# A nanobody against a Klebsiella HEAT repeat protein

The starting design is a 121-residue nanobody that sets its three CDR loops against helices and loops of a HEAT repeat domain-containing protein from Klebsiella pneumoniae.

Target sequence: ILTKDKGRWKESIPYVSSLLTHDSVKIQAKALWLLGVMGLVYPLSVQDAVPVIASFFDSPEPLLRERAINALGRIGRGDYSLIEPYWT

Starting nanobody: QVQLQESGGGLVQPGGSLRLSCAASGRTFDSNAVSWFRQAPGKEREFVAVATLSLNVVFYADSVQGRFTVSRDDAKNTVYLQMNSLKPEDTAVYYCAIGRFSRSSSAYDYWGQGTQVTVSS

The predicted pose of the binder on its target:
């Protein structure tokens, strides 16, 4: 659905970002992946989520650590300045 | 193992302020978040706020947004909940918890004993 209408991605970003505090690890992992995909195309639209995504670097869940690194990497390919404070 | 102890509760008039403390002793390697929950008599425990331990990212329940602030003092290993503009609806036992970053109480394995906050004229 998101890939079919990129103009509607911006409307979904607040909802997807809210899933980062969800109880389910699998749902958190999906949200991280989606924010990375959307942020590759619209990095400024996900910039407020960048600090939250980075906070998963020390998550106790290996899947979430991996997804967070990949998401910030994708966002940084769109606009490195958004991830630079967190990438060290 | 980590142990948590809340303090700072009490009786306050509507519109008043309180600061709760959550002092931690010990340490964990399976946690990246600290949260505040509350439970009023006869109600389910509800989310108040969560903060990440590493980056100071904080989320609040809609009912407290703009009135409550989480902060911390790393030297004292203590997290604070500053509660301003208190309302009778804020009356509850307040708990701090440490676990995985989430709004859900099920993500938290370490809980304090709670501190009572009563807002009444």
């Amino acid at each position: 659905i998101l890939t079919k209408d990129k103009g509607r991605w911006k409307e979904s970003i607040p909802y997807v970002s809210s899933l980062l505090t969800h109880d389910s690890v699998k749902i958190q992992a999906k949200a991280l992946w989606l924010l990375g995909v959307m942020g590759l195309v619209y990095p400024l639209s996900v910039q407020d989520a960048v600090p939250v995504i980075a906070s998963f670097f020390d998550s106790p869940e290996p899947l979430l650590r991996e997804r967070a690194i990949n998401a910030l990497g994708r966002i940084g390919r769109g606009d490195y300045s958004l991830i630079e404070p967190y990438w060290t | 193992q980590v142990q948590l102890q809340e303090s700072g509760g009490g009786l306050v008039q509507p519109g008043g302020s309180l600061r709760l403390s959550c002092a931690a002793s010990g340490r964990t390697f399976d946690s990246n978040a600290v949260s505040w929950f509350r439970q009023a008599p006869g109600k389910e425990r509800e989310f108040v706020a969560v903060a990440t331990l590493s980056l100071n990212v904080v989320f609040y329940a809609d009912s407290v947004q703009g009135r409550f602030t989480v902060s911390r003092d790393d030297a004292k290993n203590t997290v604070y909940l500053q509660m301003n503009s208190l309302k009778p609806e804020d009356t509850a036992v307040y708990y701090c918890a440490i676990g995985r970053f989430s709004r859900s109480s099920s993500a938290y394995d370490y809980w304090g004993q709670g501190t009572q906050v009563t807002v009444s004229s």

Numbering is sequential along each chain, without an antibody scheme. CDR1 rests on the target's Asp58 to Pro60 loop, and CDR2 lies mainly along the helical stretch from target Pro51 to Ser55. CDR3 covers target Thr21 to Gln28 and reaches across to Phe56.

All structures and effects here are computed predictions, not measurements. Each variant carries one swap in the nanobody and is compared with the baseline, the best design so far.

## CDR3 and CDR2 around target Thr21

Problem: What does F101I, in CDR3, do to the starting design?

Solution: It is predicted to be helpful. Phe101 packs against target Thr21, Val52 and Phe56. The smaller Ile101 rests on target Ser55 and Phe56 instead, keeping the backbone hydrogen bond to target Gln28. Binder Asn32 also gains hydrogen bonds to target Asp58 and the Ser55 backbone, so a compact hydrophobic side chain may let the loops settle better. F101I joins the baseline.

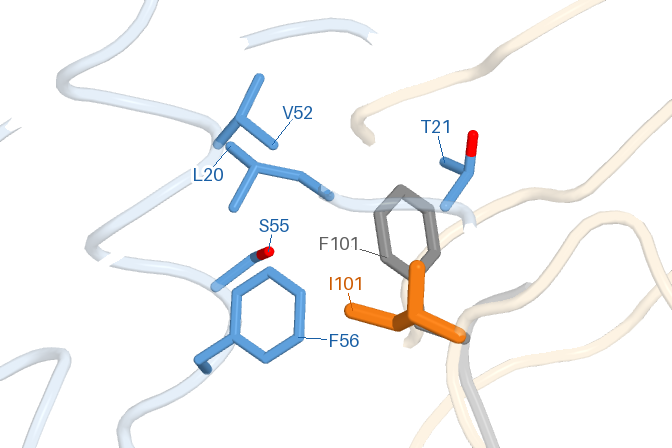
F101I, with the old side chain in gray, the new one in orange, and target Leu20, Thr21, Val52, Ser55 and Phe56 in blue. In every panel, a dashed line is a polar contact in that particular model; the text counts only contacts that most of the models share.

Problem: How does F59Y, which adds a hydroxyl in CDR2, fare?

Solution: Computed binding goes down sharply. Both rings lie against target Thr21 and Val52, so the contacts do not explain the drop. The hydroxyl may be costly to bury without a hydrogen-bond partner.

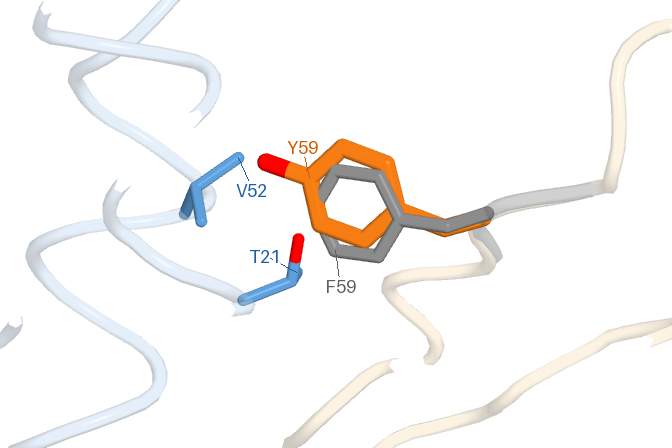
F59Y beside target Thr21 and Val52.

Problem: What happens when R103Y puts a ring into CDR3?

Solution: The swap is predicted to be very harmful. Arg103 pairs backbone to backbone with target Thr21, makes a further hydrogen bond to it and packs against it. The tyrosine variant has no reliable placement, perhaps because a stiff ring cannot follow arginine's flexible path.

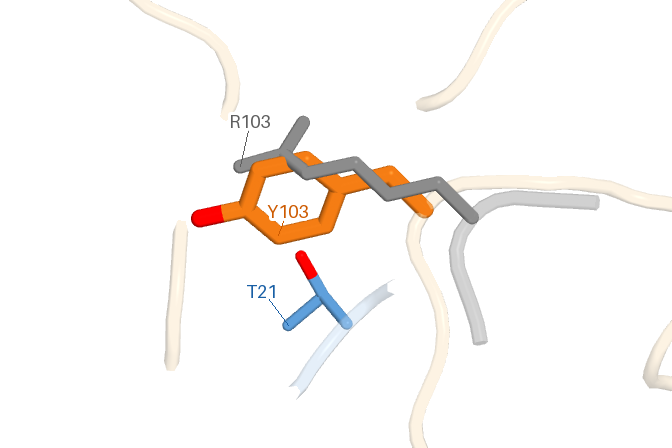
R103Y beside target Thr21.

## Where CDR3 and CDR1 meet the target

Problem: R100K keeps a positive charge in CDR3. What is its effect?

Solution: Computed binding falls steeply. Arg100 hydrogen-bonds to target Gln28 and the Asp23 backbone while lying against target Val25 and Pro60. With lysine, the complex cannot be modelled with confidence. Charge alone appears insufficient, and arginine's flat guanidinium group, with its several donors, probably matters.

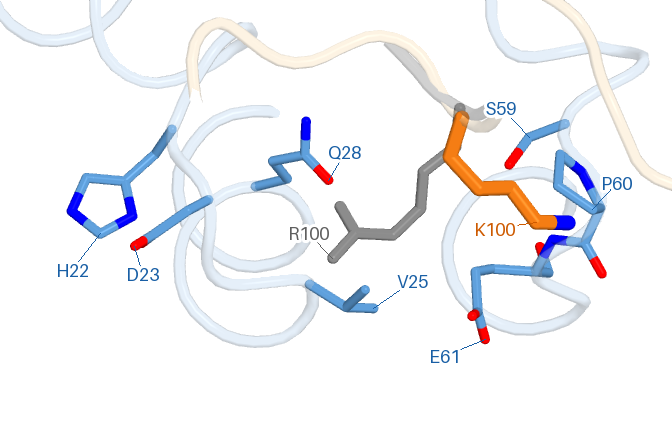
R100K laid onto the earlier design's pose, near target Asp23, Val25, Gln28 and Pro60.

Problem: What follows from N32D, an amide-to-acid swap in CDR1?

Solution: It is predicted to be strongly harmful. Asn32 hydrogen-bonds to target Asp58 and the Ser55 backbone, and rests on target Asp58, Ser59 and Pro60. The variant's position is uncertain. Aspartate has a similar shape, but it lacks the amide donor and would bring a negative charge close to target Asp58.

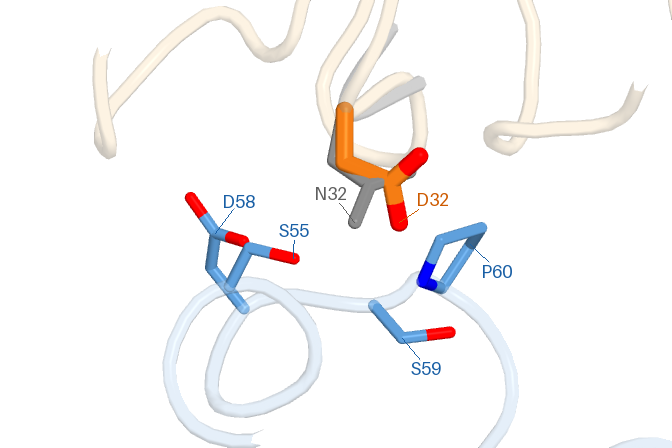
N32D laid onto the earlier design's pose, near target Ser55, Asp58, Ser59 and Pro60.

Problem: How does R103N, a shorter and neutral CDR3 side chain, compare?

Solution: Computed binding goes down. Asn103 keeps the backbone pairing and the packing with target Thr21 but loses arginine's additional hydrogen bond. That bond, or arginine's length or charge, may account for the difference.

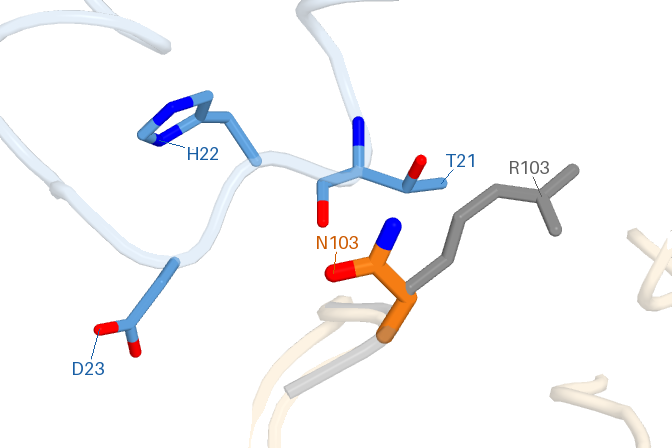
R103N near target Thr21, His22 and Asp23.

Problem: What does trimming CDR1 with N32A do?

Solution: The predicted harm is large, and no dependable pose emerges. A methyl group cannot make the amide hydrogen bonds of Asn32 and offers less surface to the target's Asp58 to Pro60 loop. Since alanine is neutral, charge repulsion is unlikely to be the whole story at this position.

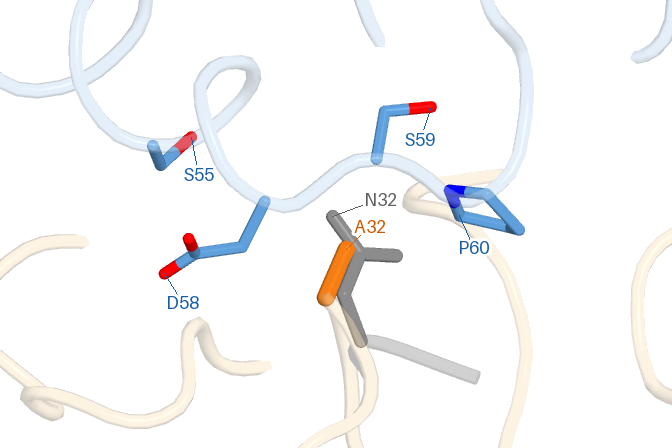
N32A near target Ser55, Asp58, Ser59 and Pro60.

Problem: What happens when I101Q makes this CDR3 position polar?

Solution: Computed binding drops a long way. Ile101 presents a nonpolar surface to target Ser55 and Phe56, whereas the glutamine variant finds no convincing fit. Burying an amide beside the target's aromatic ring probably costs hydrogen bonds with water that are not repaid.

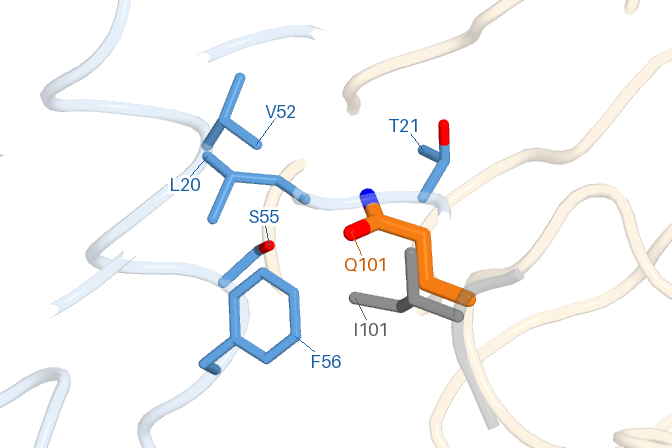
I101Q laid onto the earlier design's pose, near target Leu20, Thr21, Val52, Ser55 and Phe56.

## CDR2 on the target's helical surface

Problem: F59G removes a CDR2 side chain. What is the result?

Solution: It is predicted to be very harmful. Where Phe59 covers target Thr21 and Val52, glycine only grazes Thr21. Binder Ile101 picks up contact with Thr21, but binder Leu55, Val57 and Arg100 lose their packing on target Ser55, Pro51 and Pro60, respectively. The ring seems to help seat the wider interface.

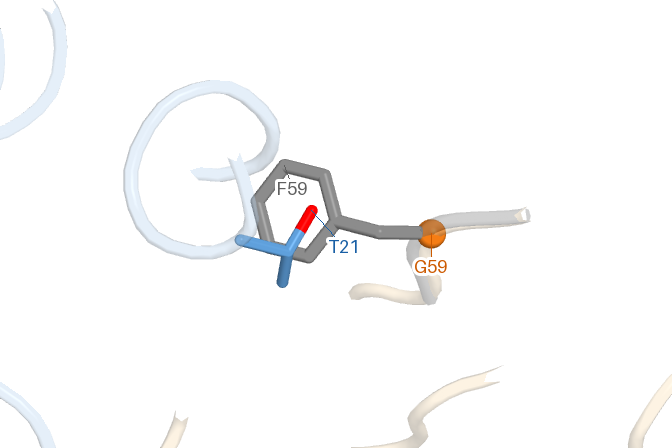
F59G beside target Thr21, with the old binder laid onto the new pose.

Problem: What does V57I, one extra carbon in CDR2, change?

Solution: Computed binding goes up. Valine and isoleucine both rest on target Pro51, and the contact changes lie nearby. Binder Thr52 gains a hydrogen bond to target Ser55, binder Leu55 shifts its packing from target Ser55 to Pro51, and binder Ser54 loses its hydrogen bond to target Asp58. The larger side chain may seat CDR2 more snugly. V57I joins F101I in the baseline.

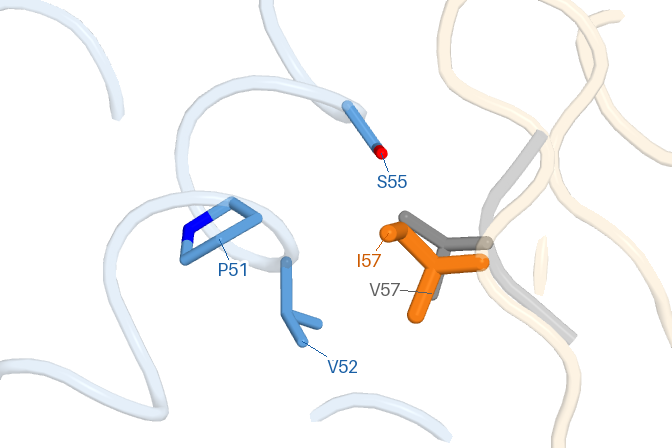
V57I near target Pro51, Val52 and Ser55.

## CDR3 along target Thr21 to Val25

Problem: How does the new baseline respond to R103S?

Solution: Computed binding goes down sharply. Ser103 keeps the backbone pairing with target Thr21 and has another hydrogen bond to that backbone, but arginine's packing is gone. Binder Thr52 loses its bond to target Ser55, while binder Leu55 regains contact there. Hydrogen bonding to Thr21 does not appear sufficient by itself.

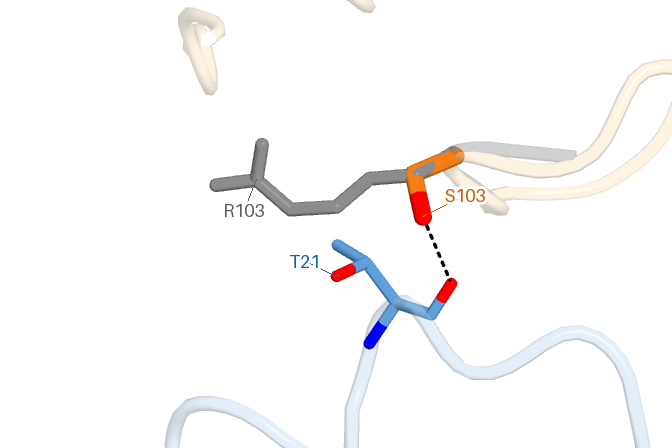
R103S beside target Thr21.

Problem: What about R103W, with the largest aromatic side chain?

Solution: This swap is predicted to be severely harmful. The close fit of Arg103 on target Thr21 gives way to a complex with no trustworthy arrangement. Together with tyrosine, this suggests that bulky rings suit the position poorly.

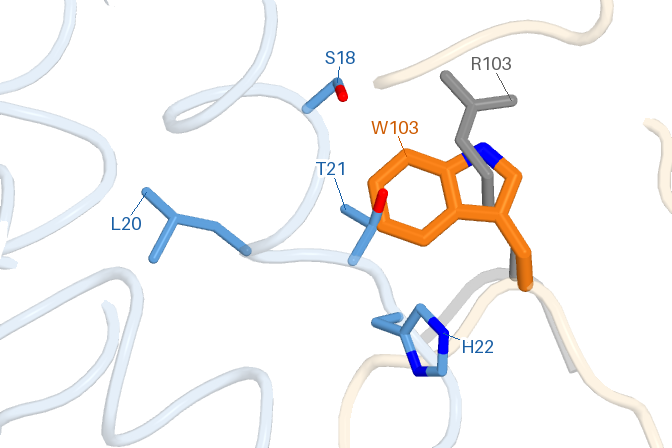
R103W laid onto the earlier design's pose, near target Ser18, Leu20, Thr21 and His22.

Problem: What is the effect of R100T, a short, branched replacement in CDR3?

Solution: Computed binding is far lower, and the pose is unresolved. In this baseline, Arg100 hydrogen-bonds to the target's Asp23 backbone and lies against target Val25 and Pro60. Threonine is probably too short to span them and, like lysine, lacks the guanidinium group.

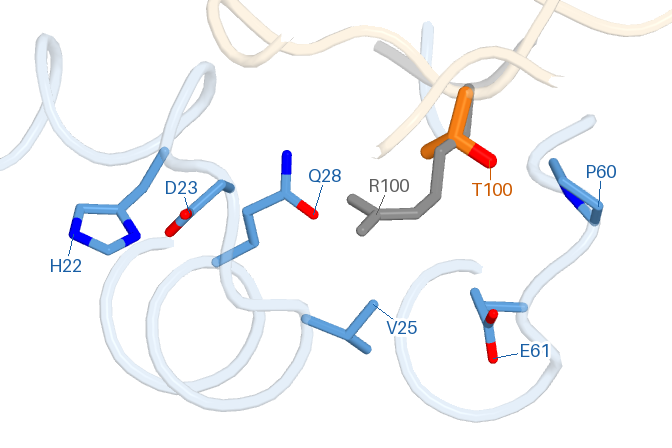
R100T laid onto the earlier design's pose, near target Asp23, Val25, Gln28 and Pro60.

## Around target Ser55 and Thr21

Problem: What does I57S do in CDR2?

Solution: It is predicted to be highly harmful. Ile57 sits against target Pro51, while serine only brushes Pro51 and Val52. Binder Leu55 comes away from target Pro51 and Tyr86, and binder Thr52 loses its hydrogen bond to target Ser55. Hydrophobic bulk here seems to support the neighbouring contacts.

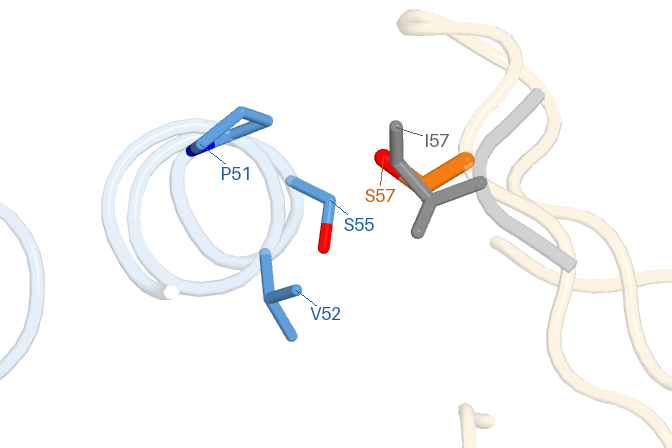
I57S near target Pro51, Val52 and Ser55.

Problem: How does I101N, with a side chain close to isoleucine in size, fare in CDR3?

Solution: Computed binding falls heavily. The packing of Ile101 on target Ser55 and Phe56 has no reliably modelled counterpart with asparagine. Amides of both lengths fare badly, which points to polarity more than size.

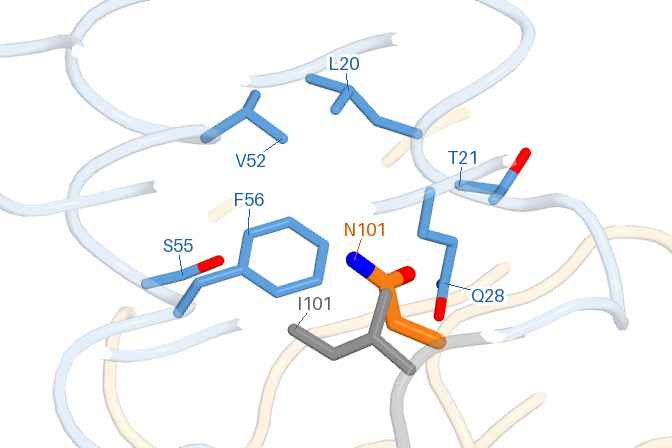
I101N near target Leu20, Thr21, Gln28, Val52, Ser55 and Phe56.

Problem: What does R103T do in CDR3?

Solution: It is predicted to be harmful. Of arginine's contacts with target Thr21, threonine keeps only the backbone pairing, though binder Ser102 gains a hydrogen bond to the Thr21 backbone. That bond may soften the loss, but the contacts do not clearly explain why threonine costs less than serine.

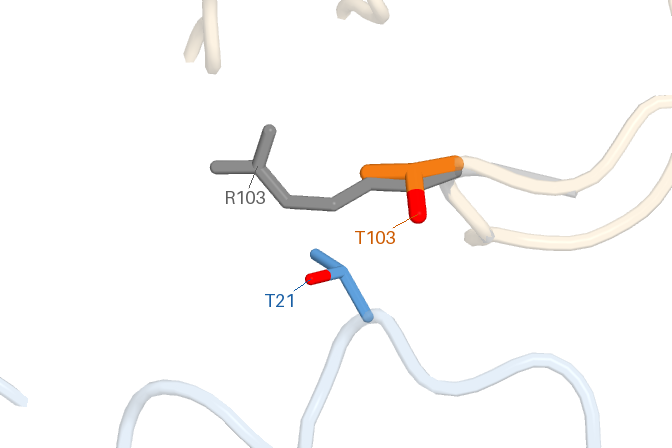
R103T beside target Thr21.

Problem: How does R103N behave now that the baseline includes V57I?

Solution: Computed binding again goes down. Asn103 retains backbone pairing and packing with target Thr21, without arginine's additional hydrogen bond. Binder Ser102 gains a bond to the Thr21 backbone, binder Thr52 loses its bond to target Ser55, and binder Leu55 moves from target Pro51 to Ser55. The preference for arginine holds in both backgrounds.

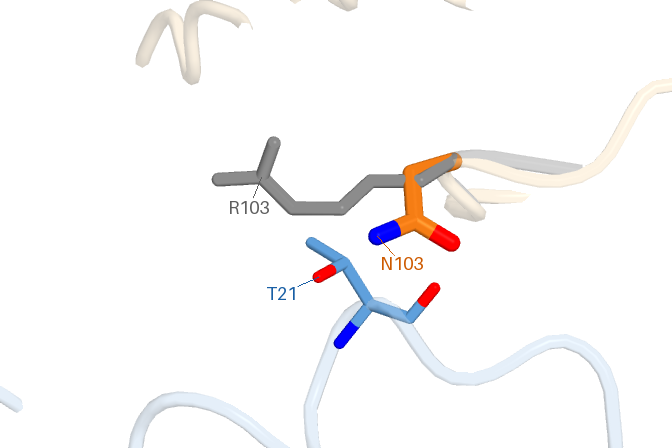
R103N beside target Thr21.

Problem: What happens when N32Y places a ring in CDR1?

Solution: It is predicted to be very harmful, leaving the nanobody's placement in doubt. Asn32 tucks against target Asp58, Ser59 and Pro60 and hydrogen-bonds to the target's Ser55 backbone. Tyrosine is probably too large to put a donor in the same spot.

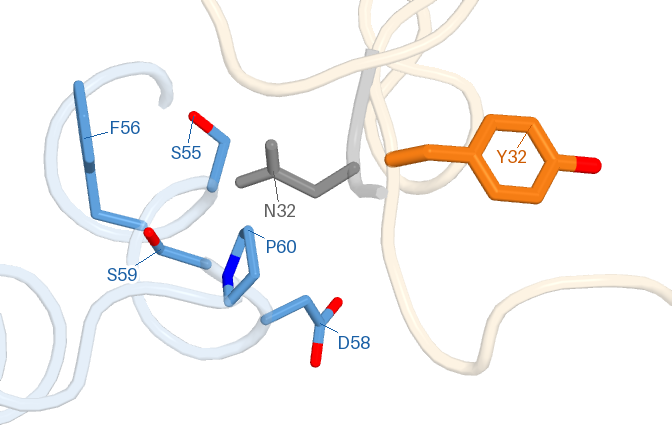
N32Y near target Ser55, Phe56, Asp58, Ser59 and Pro60.

## The resulting design

The best design overall carries F101I and V57I. Its computed binding is far better than that of the starting design, and its interface is modelled with confidence.

Final nanobody: QVQLQESGGGLVQPGGSLRLSCAASGRTFDSNAVSWFRQAPGKEREFVAVATLSLNIVFYADSVQGRFTVSRDDAKNTVYLQMNSLKPEDTAVYYCAIGRISRSSSAYDYWGQGTQVTVSS

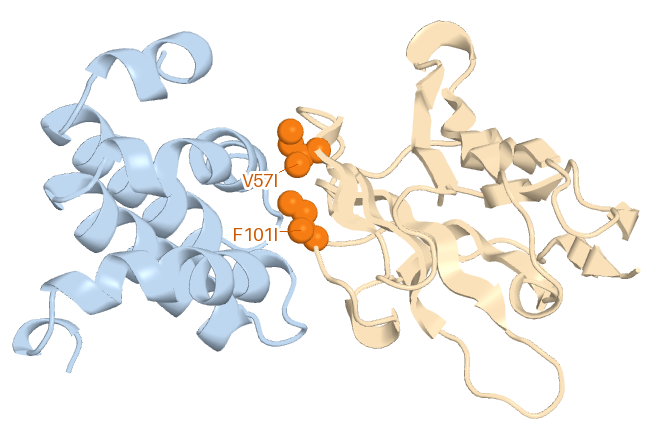
The whole final complex, with the target in pale blue, the binder in pale orange and the side chains changed from the start as orange spheres.

## What this target wants from a binder

On the target's helical surface, the predictions favor well-fitted hydrophobic side chains: binder Ile101 against target Ser55 and Phe56, binder Ile57 against target Pro51, and binder Phe59 against target Thr21 and Val52. Bigger is not always better, since isoleucine improves on the larger phenylalanine at 101 as well as the smaller valine at 57. Binder Thr52, Leu55, Ser102 and Ser104 also touch the target, but their preferences are untested.

Around this patch, the predictions favor particular polar residues. Binder Asn32 offers a small amide to the target's Ser55 backbone, binder Arg100 reaches the target's Asp23 backbone while lying on Val25 and Pro60, and binder Arg103 both bonds to and packs against target Thr21.

In the binder, they argue against amides at 101, serine at 57, tyrosine or glycine at 59, and an acid, alanine or a large ring at 32. They also disfavor every tested replacement for either arginine, including lysine at 100 and both short polar and bulky aromatic side chains at 103.